The target was a NIPSNAP domain-containing protein from Tumebacillus.

Target sequence: MAVRGFFEYRIEDGKREDYIQLIAKLRAKRTQAGLENYSVSESIDQKNLVVETFLAPSMEEYRDVEAKLLKDPETVELLQTLDTYIVGGLARKRSGFLPN

Starting nanobody, numbered sequentially along its chain: ELQLVESGGGLVQAGGSLTVSCAASGRDFITYTMGWSRQAPGKERELVAGIDVFGKAKYADSVKGRFTISRDNAKNTLYLQMNSLKPEDTAMYYCAAGEGGGFSSLSDPDFAYWGQGTQVTVSG

Predicted structure:
Amino acid sequence: MAVRGFFEYRIEDGKREDYIQLIAKLRAKRTQAGLENYSVSESIDQKNLVVETFLAPSMEEYRDVEAKLLKDPETVELLQTLDTYIVGGLARKRSGFLPN
Amino acid sequence: ELQLVESGGGLVQAGGSLTVSCAASGRDFITYTMGWSRQAPGKERELVAGIDVFGKAKYADSVKGRFTISRDNAKNTLYLQMNSLKPEDTAMYYCAAGEGGGFSSLSDPDFAYWGQGTQVTVSG
């Protein structure tokens, strides 16, 4: 079953421009690894709140994409840098998966 | 559907060392946050070490400096090296894994998969 995934987090004050450059690179990596319709949206009414959305063919395929990305040193470096841009780090990133 | 099996427990004298291992079977081990918990008779279960997908470790104060958690993603194996063991380290040691999400603290683990445990007994 196809899934629509999301990630939600807040960007640290003062990191917005750095985040924009970083997320463009991470988007390229995630799209190349198989996530479709990847987008990044900033909340209209909550400062620095960001939602990433994407499609995957299944939960299993999504996990395979994640495993592939974690084997790529460049992607790992991007994620570790992202950790420093998010309020509370990647541990505070929320995620969910919905039927598509 | 990750399955976890611990091994390497046993009897060791105080001041000694022991390594326990956790073999994982299932897909995509690399994507799991992993941890070691322990429970002594009559006590609550305590998470003593955790390691995230990047290999960053956190430790309970009671074991910090003495225990080292590590993971081998090629072998789907989690390790806990225990040095300078004390009688109060005597417990059943459990391997645990969490899907997705972060690893914010040892006091707030959301681990969904658990092994059956391996007994570590420290005498003397």
């Amino acid at each position: 079953m196809a899934v629509r995934g999301f990630f939600e987090y807040r960007i640290e004050d003062g990191k917005r421009e750095d985040y924009i450059q970083l997320i463009a690179k991470l988007r390229a990596k995630r799209t190349q690894a198989g996530l479709e319709n990847y987008s990044v949206s900033e909340s209209i009414d909550q400062k620095n709140l960001v939602v990433e959305t994407f499609l995957a063919p299944s939960m299993e395929e999504y996990r395979d994409v994640e495993a592939k990305l974690l084997k790529d040193p460049e992607t790992v470096e991007l994620l570790q840098t992202l950790d420093t841009y998010i309020v509370g780090g990647l541990a505070r990133k929320r995620s969910g998966f919905l039927p598509n | 559907e990750l399955q976890l099996v611990e091994s390497g427990g046993g009897l060791v004298q105080a001041g000694g060392s022991l390594t326990v291992s956790c073999a994982a079977s299932g897909r995509d081990f690399i994507t799991y946050t992993m941890g070691w918990s322990r429970q002594a008779p009559g006590k609550e279960r305590e998470l003593v070490a955790g390691i995230d997908v990047f290999g960053k470790a956190k430790y309970a104060d009671s074991v910090k400096g003495r225990f080292t958690i590590s993971r081998d993603n090629a072998k789907n194996t989690l390790y806990l090296q225990m040095n300078s063991l004390k009688p109060e380290d005597t417990a059943m040691y459990y391997c645990a894994a969490g899907e997705g999400g972060g690893f914010s603290s040892l006091s707030d683990p959301d681990f969904a998969y658990w092994g059956q445990g391996t007994q570590v007994t420290v005498s003397g």

Every complex described here was modelled, and the binding outcomes are predictions drawn from those models, not measurements.

## Trial 1: positions 53 and 102

Glutamate in place of the binder's Val53 (CDR2), with alanine in place of Gly102 (CDR3), was predicted to impair binding. Val53 had rested against target Leu70, while Gly102 had no stable contact. The variant could not be placed reliably, but a charge beside leucine is a plausible cost. The starting design remained the incumbent, the best so far.

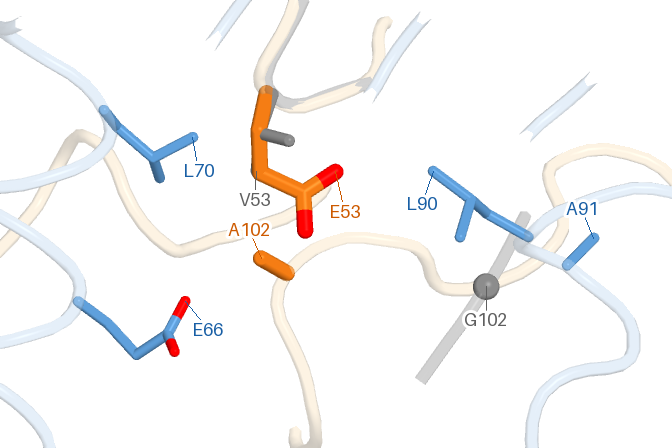
Glu53 and Ala102 overlaid on the earlier pose near target Glu66, Leu70, Leu90 and Ala91, with old side chains gray, new ones orange and target residues blue. In every panel, a dashed line is a polar contact in that particular model; the text follows the consensus of the predictions, so the two can differ.

## Trial 2: positions 27 and 104

Lysine in place of Arg27 (CDR1) and aspartate in place of Ser104 (CDR3) left predicted binding about the same. Lys27, still positive, kept the salt bridge to target Asp64 and added one to target Glu60. Asp104 only grazed the target. Neither substitution was kept.

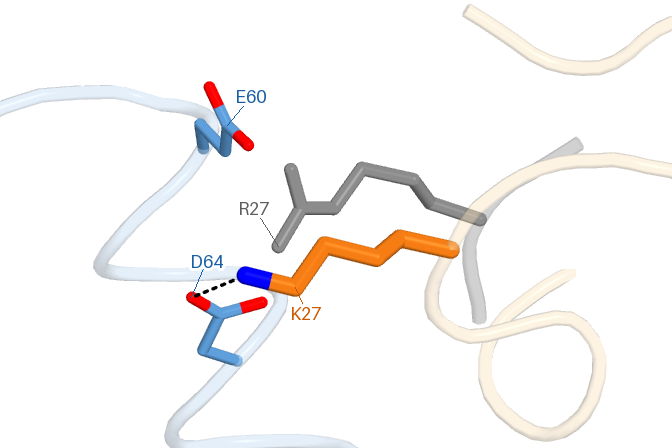
Lysine in place of Arg27, with target Glu60 and Asp64.

## Trial 3: positions 100 and 102

Serine in place of Gly100 and threonine in place of Gly102 were predicted to improve binding, giving a new incumbent. Neither CDR3 position held a stable contact before or after, so contacts did not explain the gain. Replacing flexible glycines may have steadied the loop.

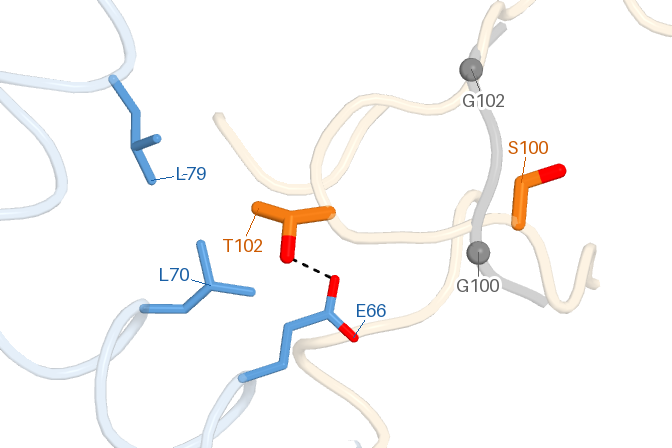
Ser100 and Thr102 near target Glu66, Leu70 and Leu79, with the old binder overlaid on the new pose.

## Trial 4: positions 30 and 103

With methionine in place of Ile30 (CDR1) and aspartate in place of Phe103 (CDR3), predicted binding was impaired. Ile30 had lain against target Ala67 and Leu70, whereas Met30 met target Leu70 and Lys71. Position 103 merely brushed target Ala91 either way. The shifted packing or the new charge could have been responsible, and both substitutions were dropped.

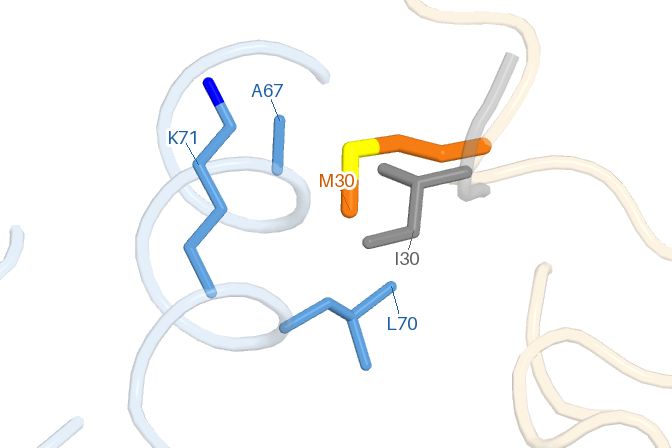
Methionine in place of Ile30, with target Ala67, Leu70 and Lys71.

## Trial 5: positions 101 and 104

Tyrosine in place of Gly101 and arginine in place of Ser104, both in CDR3, were predicted to improve binding and were carried forward. Where glycine had made no lasting contact, Tyr101 packed against target Glu66 and Leu70 and hydrogen-bonded to that glutamate. A ring tipped with a hydroxyl suits such a mixed surface. Arg104 leaned on target Arg92 despite their shared charge, whereas serine had only skimmed target Ala91. The trial could not divide the credit.

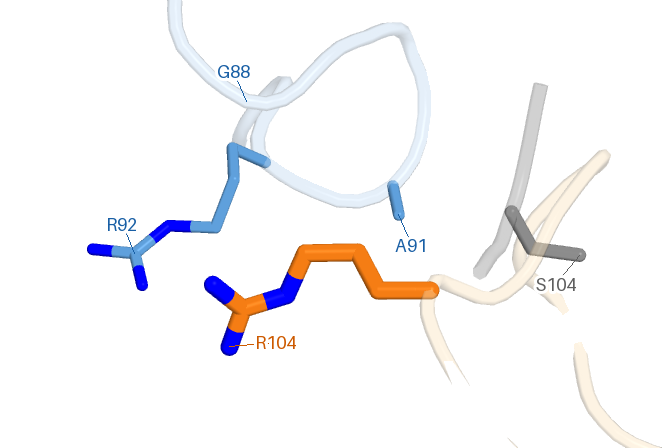
Arginine in place of Ser104 near target Gly88, Ala91 and Arg92, with the old binder overlaid on the new pose.

## Trial 6: positions 28 and 31

Arginine in place of Asp28 and tyrosine in place of Thr31, both in CDR1, were predicted to impair binding greatly and were discarded. Asp28 had hardly touched the target, but Arg28 sat near target Lys71, where repulsion was likely. Thr31 had nestled against target Glu66, Ala67 and Leu70; Tyr31 gave up the leucine and bonded to the backbone of target Arg63. The Arg27 salt bridge also disappeared.

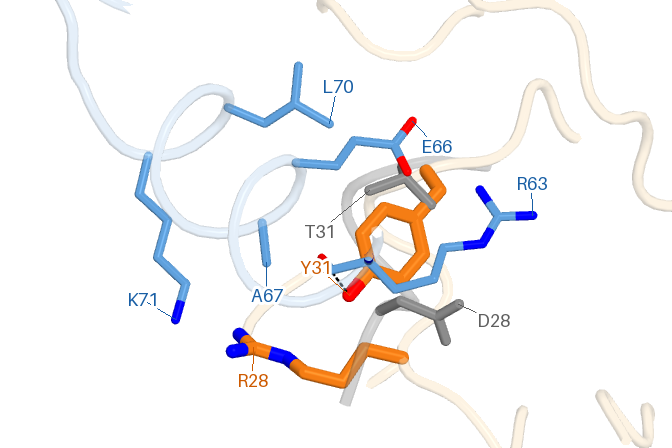
Arg28 and Tyr31, with target Arg63, Glu66, Ala67, Leu70 and Lys71.

## Trial 7: positions 31 and 102

Predicted binding was sharply impaired by alanine in place of Thr31 and phenylalanine in place of Thr102. The smaller Ala31 lost target Ala67 and Leu70. In the incumbent, Thr102 had by now formed a hydrogen bond to the backbone of target Ala91, which a phenylalanine side chain cannot make. Packing of Phe102 against target Asp83, Leu90 and Ala91 apparently did not compensate, and the incumbent stood.

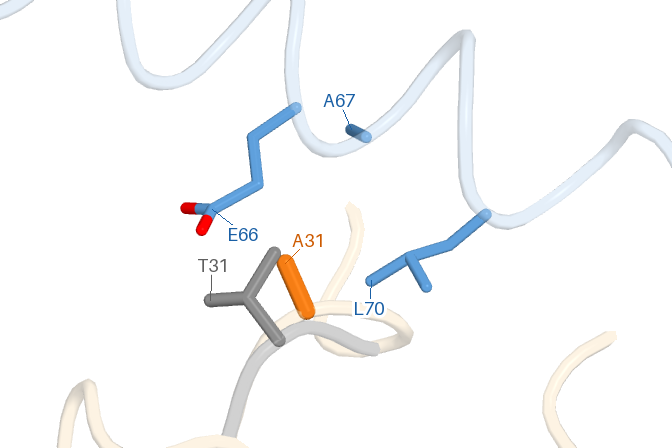
Alanine in place of Thr31, with target Glu66, Ala67 and Leu70.

## Trial 8: positions 29 and 100

Isoleucine in place of Phe29 (CDR1), with glycine in place of Ser100, was predicted to improve binding, and both were kept. Neither position gripped the target before or after, suggesting an indirect effect. Asp28 gained a salt bridge to target Lys71, while Arg27 left target Asp64 for target Arg63 and Thr102 lost its hydrogen bond. CDR1 may have settled more favorably overall.

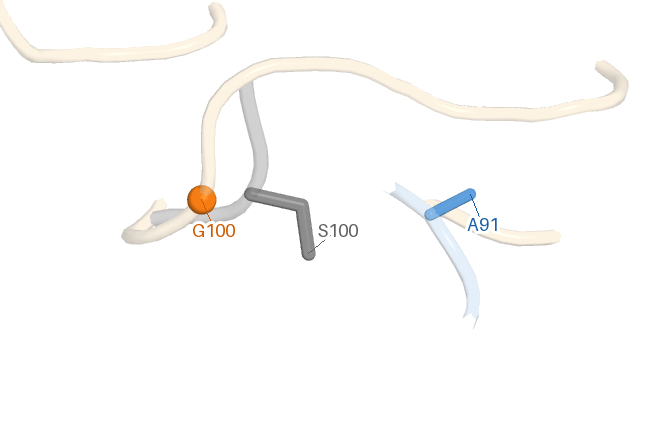
Glycine in place of Ser100, with target Ala91.

## Trial 9: positions 30 and 100

Valine in place of Ile30 and serine in place of Gly100 were predicted to improve binding, and this variant became the incumbent. The shorter Val30 retained isoleucine's contacts with target Ala67, Leu70 and Lys71. Ser100 only grazed the target, but Tyr101 regained packing against target Glu66 and Thr102 recovered its bond to target Ala91. Serine may have helped position its neighbors, though both adding and removing it had now accompanied gains.

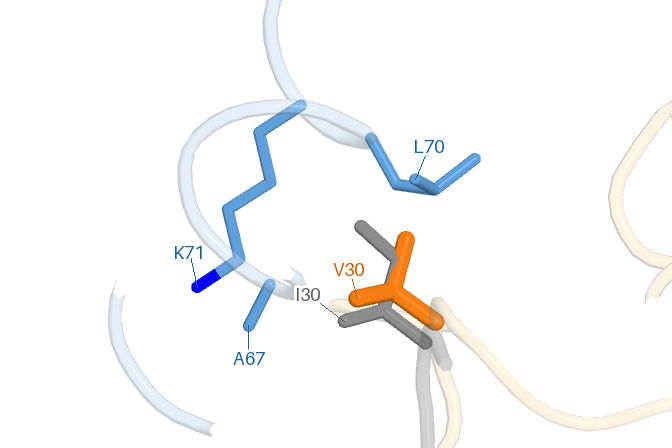
Valine in place of Ile30, with target Ala67, Leu70 and Lys71.

## Trial 10: positions 31 and 102

Phenylalanine in place of Thr31 and methionine in place of Thr102 were predicted to impair binding severely and were not kept. No dependable pose emerged. The pair enlarged a side chain beside target Glu66, Ala67 and Leu70 and removed the hydroxyl serving target Ala91; either might have mattered.

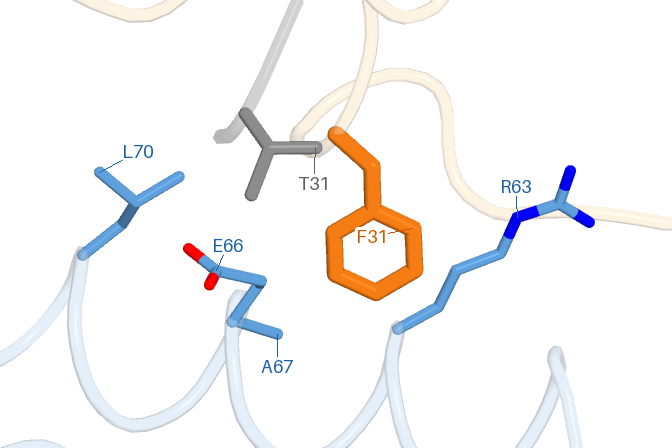
Phenylalanine in place of Thr31, with target Arg63, Glu66, Ala67 and Leu70.

## Trial 11: positions 28 and 103

With methionine in place of Asp28 and tyrosine in place of Phe103, predicted binding was greatly impaired. Neutral Met28 lost the salt bridge to target Lys71, a likely cost. Tyr103 stayed as peripheral as phenylalanine, although neighboring Thr102 lost its hydrogen bond. The incumbent was retained.

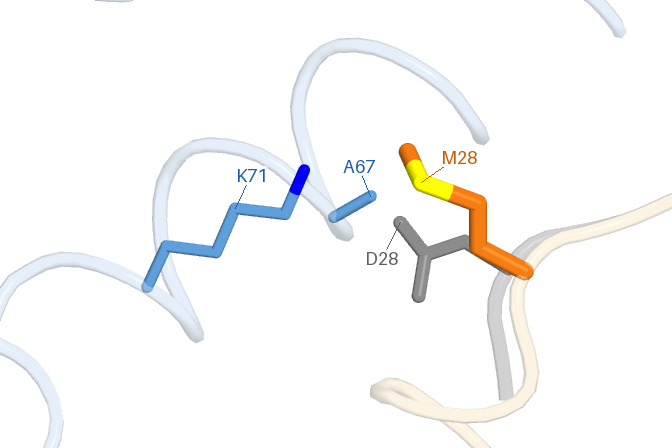
Methionine in place of Asp28, with target Ala67 and Lys71.

## Trial 12: positions 28 and 100

Leucine in place of Asp28 and threonine in place of Ser100 were predicted to impair binding markedly and were rejected. Leu28 only brushed target Lys71, Val30 lost contact with that lysine, and position 100 stayed marginal. Another large loss without the salt bridge strengthened the case for Asp28, without isolating it.

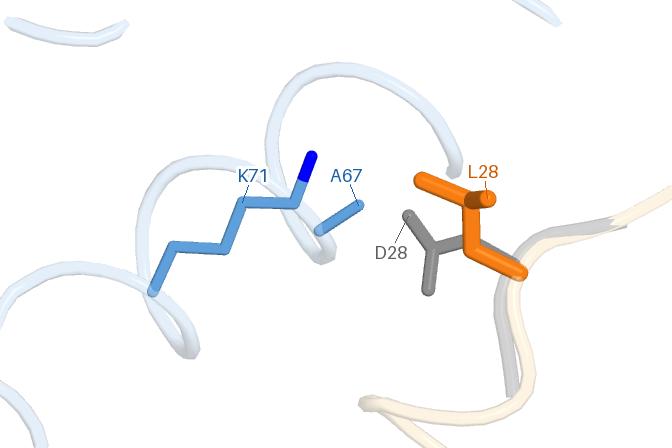
Leucine in place of Asp28, with target Ala67 and Lys71.

## Trial 13: positions 54 and 99

Tyrosine in place of Phe54 (CDR2) and valine in place of Glu99 (CDR3) were predicted to impair binding strongly. Phe54 had occupied a largely nonpolar patch of target Val76, Leu79, Gln80 and Leu90; the more polar Tyr54 lost the valine and reached target Leu70. Val99 forfeited the salt bridge to target Arg63. A new bridge from binder Lys56 to target Asp83 evidently did not offset these changes, so the incumbent stayed.

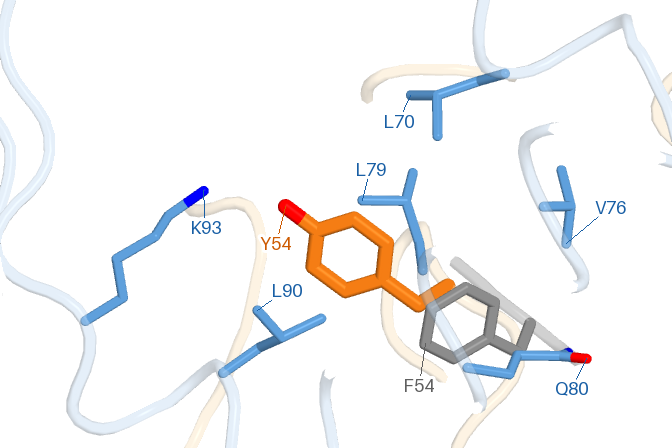
Tyrosine in place of Phe54, with target Leu70, Val76, Leu79, Gln80, Leu90 and Lys93.

## Trial 14: positions 27 and 54

Lysine in place of Arg27, with glycine in place of Phe54, was predicted to impair binding severely, and neither was kept. The variant's placement was uncertain. Because Lys27 had been tolerated in trial 2, removing the ring from the target's nonpolar patch was the likelier cause.

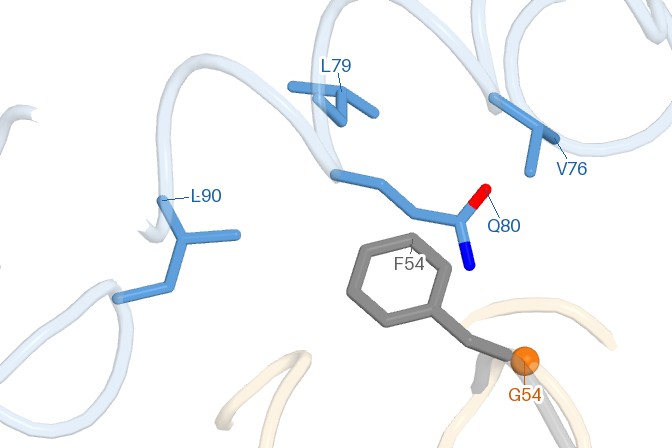
Glycine in place of Phe54, overlaid on the earlier pose near target Val76, Leu79, Gln80 and Leu90.

## Trial 15: positions 53 and 101

Phenylalanine in place of both Val53 and Tyr101 greatly impaired predicted binding, leaving the incumbent unchanged. Without a trustworthy pose, the reasons were conjectural. Phe53 may have crowded target Leu70, where valine had fitted, and Phe101 lacked the hydroxyl for bonding to target Glu66.

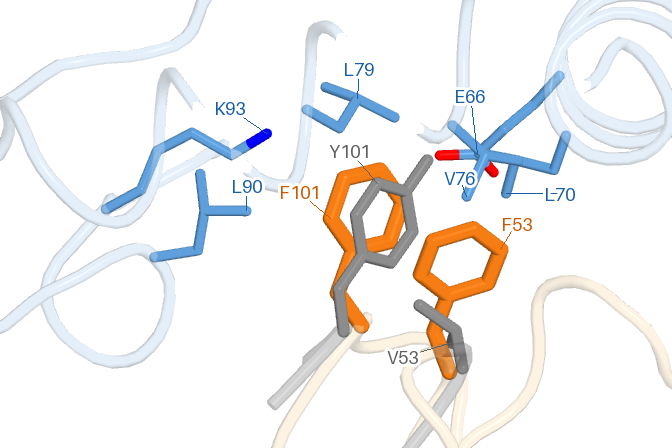
Phe53 and Phe101, with target Glu66, Leu70, Val76, Leu79, Leu90 and Lys93.

## Trial 16: positions 30 and 102

Isoleucine in place of Val30 and glycine in place of Thr102 were predicted to impair binding and were dropped. Ile30 touched the same target residues as valine, whereas Gly102 lost the hydrogen bond to target Ala91. That pointed tentatively to position 102, through the missing bond or a looser loop.

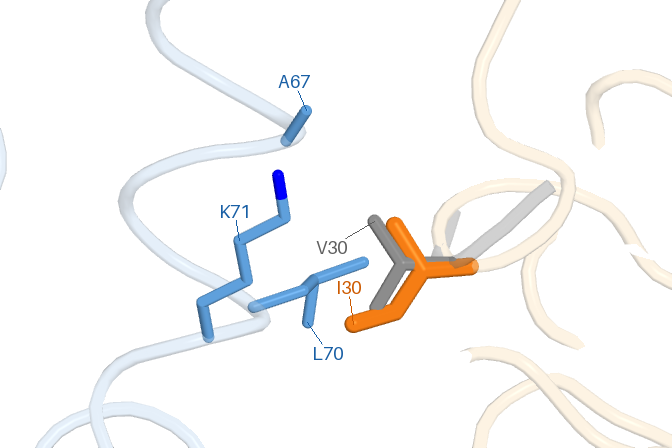
Isoleucine in place of Val30, with target Ala67, Leu70 and Lys71.

## Trial 17: positions 54 and 104

With proline in place of Phe54 and serine in place of Arg104, predicted binding was heavily impaired, and the incumbent stood. The model found no convincing arrangement. Proline probably could not cover phenylalanine's patch, and serine had less reach than Arg104, which had rested on target Ala91.

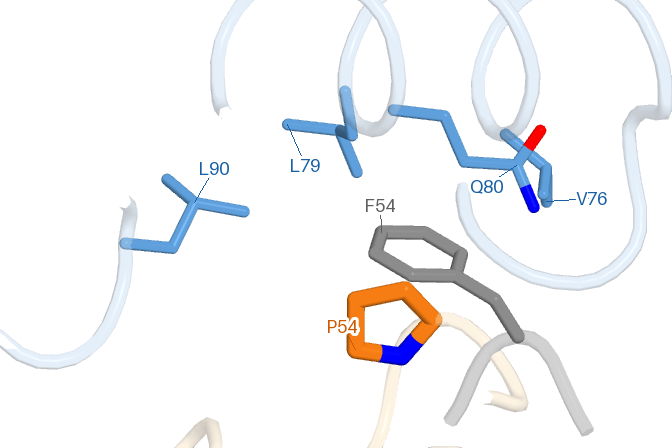
Proline in place of Phe54, with target Val76, Leu79, Gln80 and Leu90.

## Trial 18: positions 32 and 99

Arginine in place of Tyr32 (CDR1) and aspartate in place of Glu99 were predicted to impair binding greatly and were discarded. Target Arg63 had been held by a hydrogen bond with Tyr32 and a salt bridge with Glu99, and neither replacement engaged it. Aspartate was perhaps too short, while arginine brought a like charge.

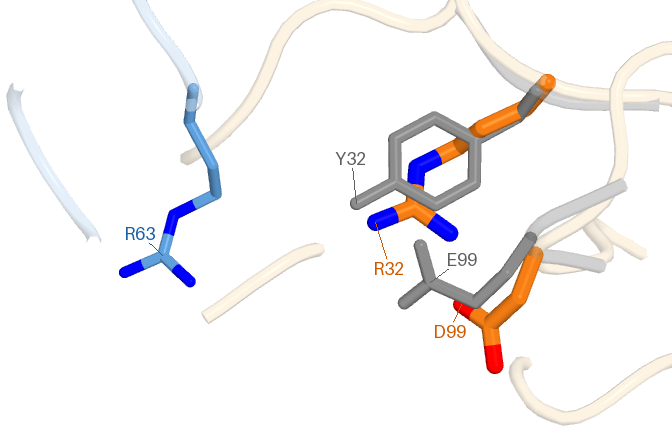
Arg32 and Asp99, with target Arg63.

## Trial 19: positions 31 and 102

Tyrosine in place of Thr31 and arginine in place of Thr102 left predicted binding essentially unchanged and were not adopted. Tyr31 shifted onto target Tyr62, Arg63 and Glu66, and binder Tyr32 lost its hydrogen bond. Arg102 traded the bond to target Ala91 for broader packing and a salt bridge to target Asp83. Gains may have balanced losses, so bulk alone could not explain the earlier setbacks at these positions.

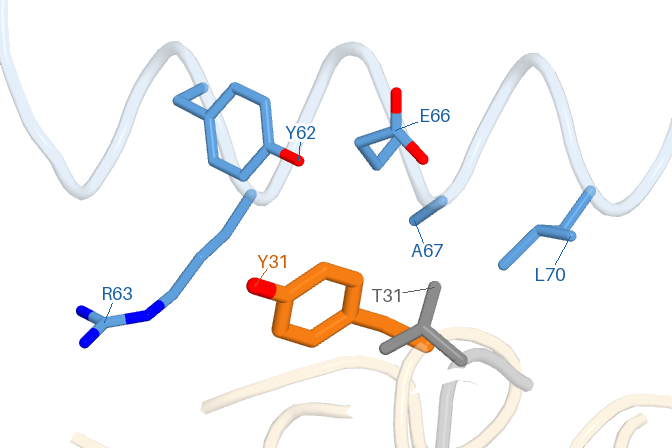
Tyrosine in place of Thr31, with target Tyr62, Arg63, Glu66, Ala67 and Leu70.

## The resulting design

The overall best was the incumbent from trial 9, with a confidently modelled interface and far better predicted binding than the start. It carried the substitutions Ile29, Val30, Ser100, Tyr101, Thr102 and Arg104.

Final sequence: ELQLVESGGGLVQAGGSLTVSCAASGRDIVTYTMGWSRQAPGKERELVAGIDVFGKAKYADSVKGRFTISRDNAKNTLYLQMNSLKPEDTAMYYCAAGESYTFRSLSDPDFAYWGQGTQVTVSG

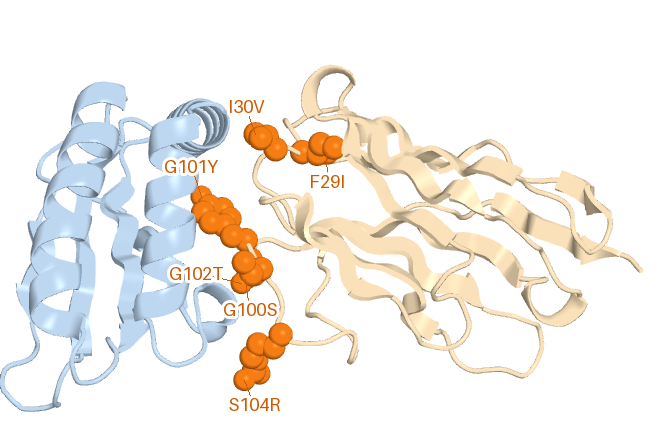
The final complex, with the target pale blue, the binder pale orange and substituted side chains as orange spheres.

The predictions favored a binder that covered the target's nonpolar helical surface. Compact Val30, Thr31 and Val53 gathered around target Leu70, while Phe54 covered target Val76, Leu79, Gln80 and Leu90. Tyr101 supplied both a ring for packing and a hydroxyl for target Glu66.

Around that core, they favored matched polar partners: an acid at binder position 28 for target Lys71, and Tyr32 with the long acid Glu99 for target Arg63. Position 102 suited threonine, bonding to the backbone of target Ala91, although arginine reaching target Asp83 was tolerated alongside Tyr31.

Because substitutions came in pairs, these preferences remained inferences. The predictions argued against replacing Phe54, removing the negative charge at 28, shortening or neutralizing Glu99, putting charge or bulk at 53, and placing glycine or large nonpolar residues at 102.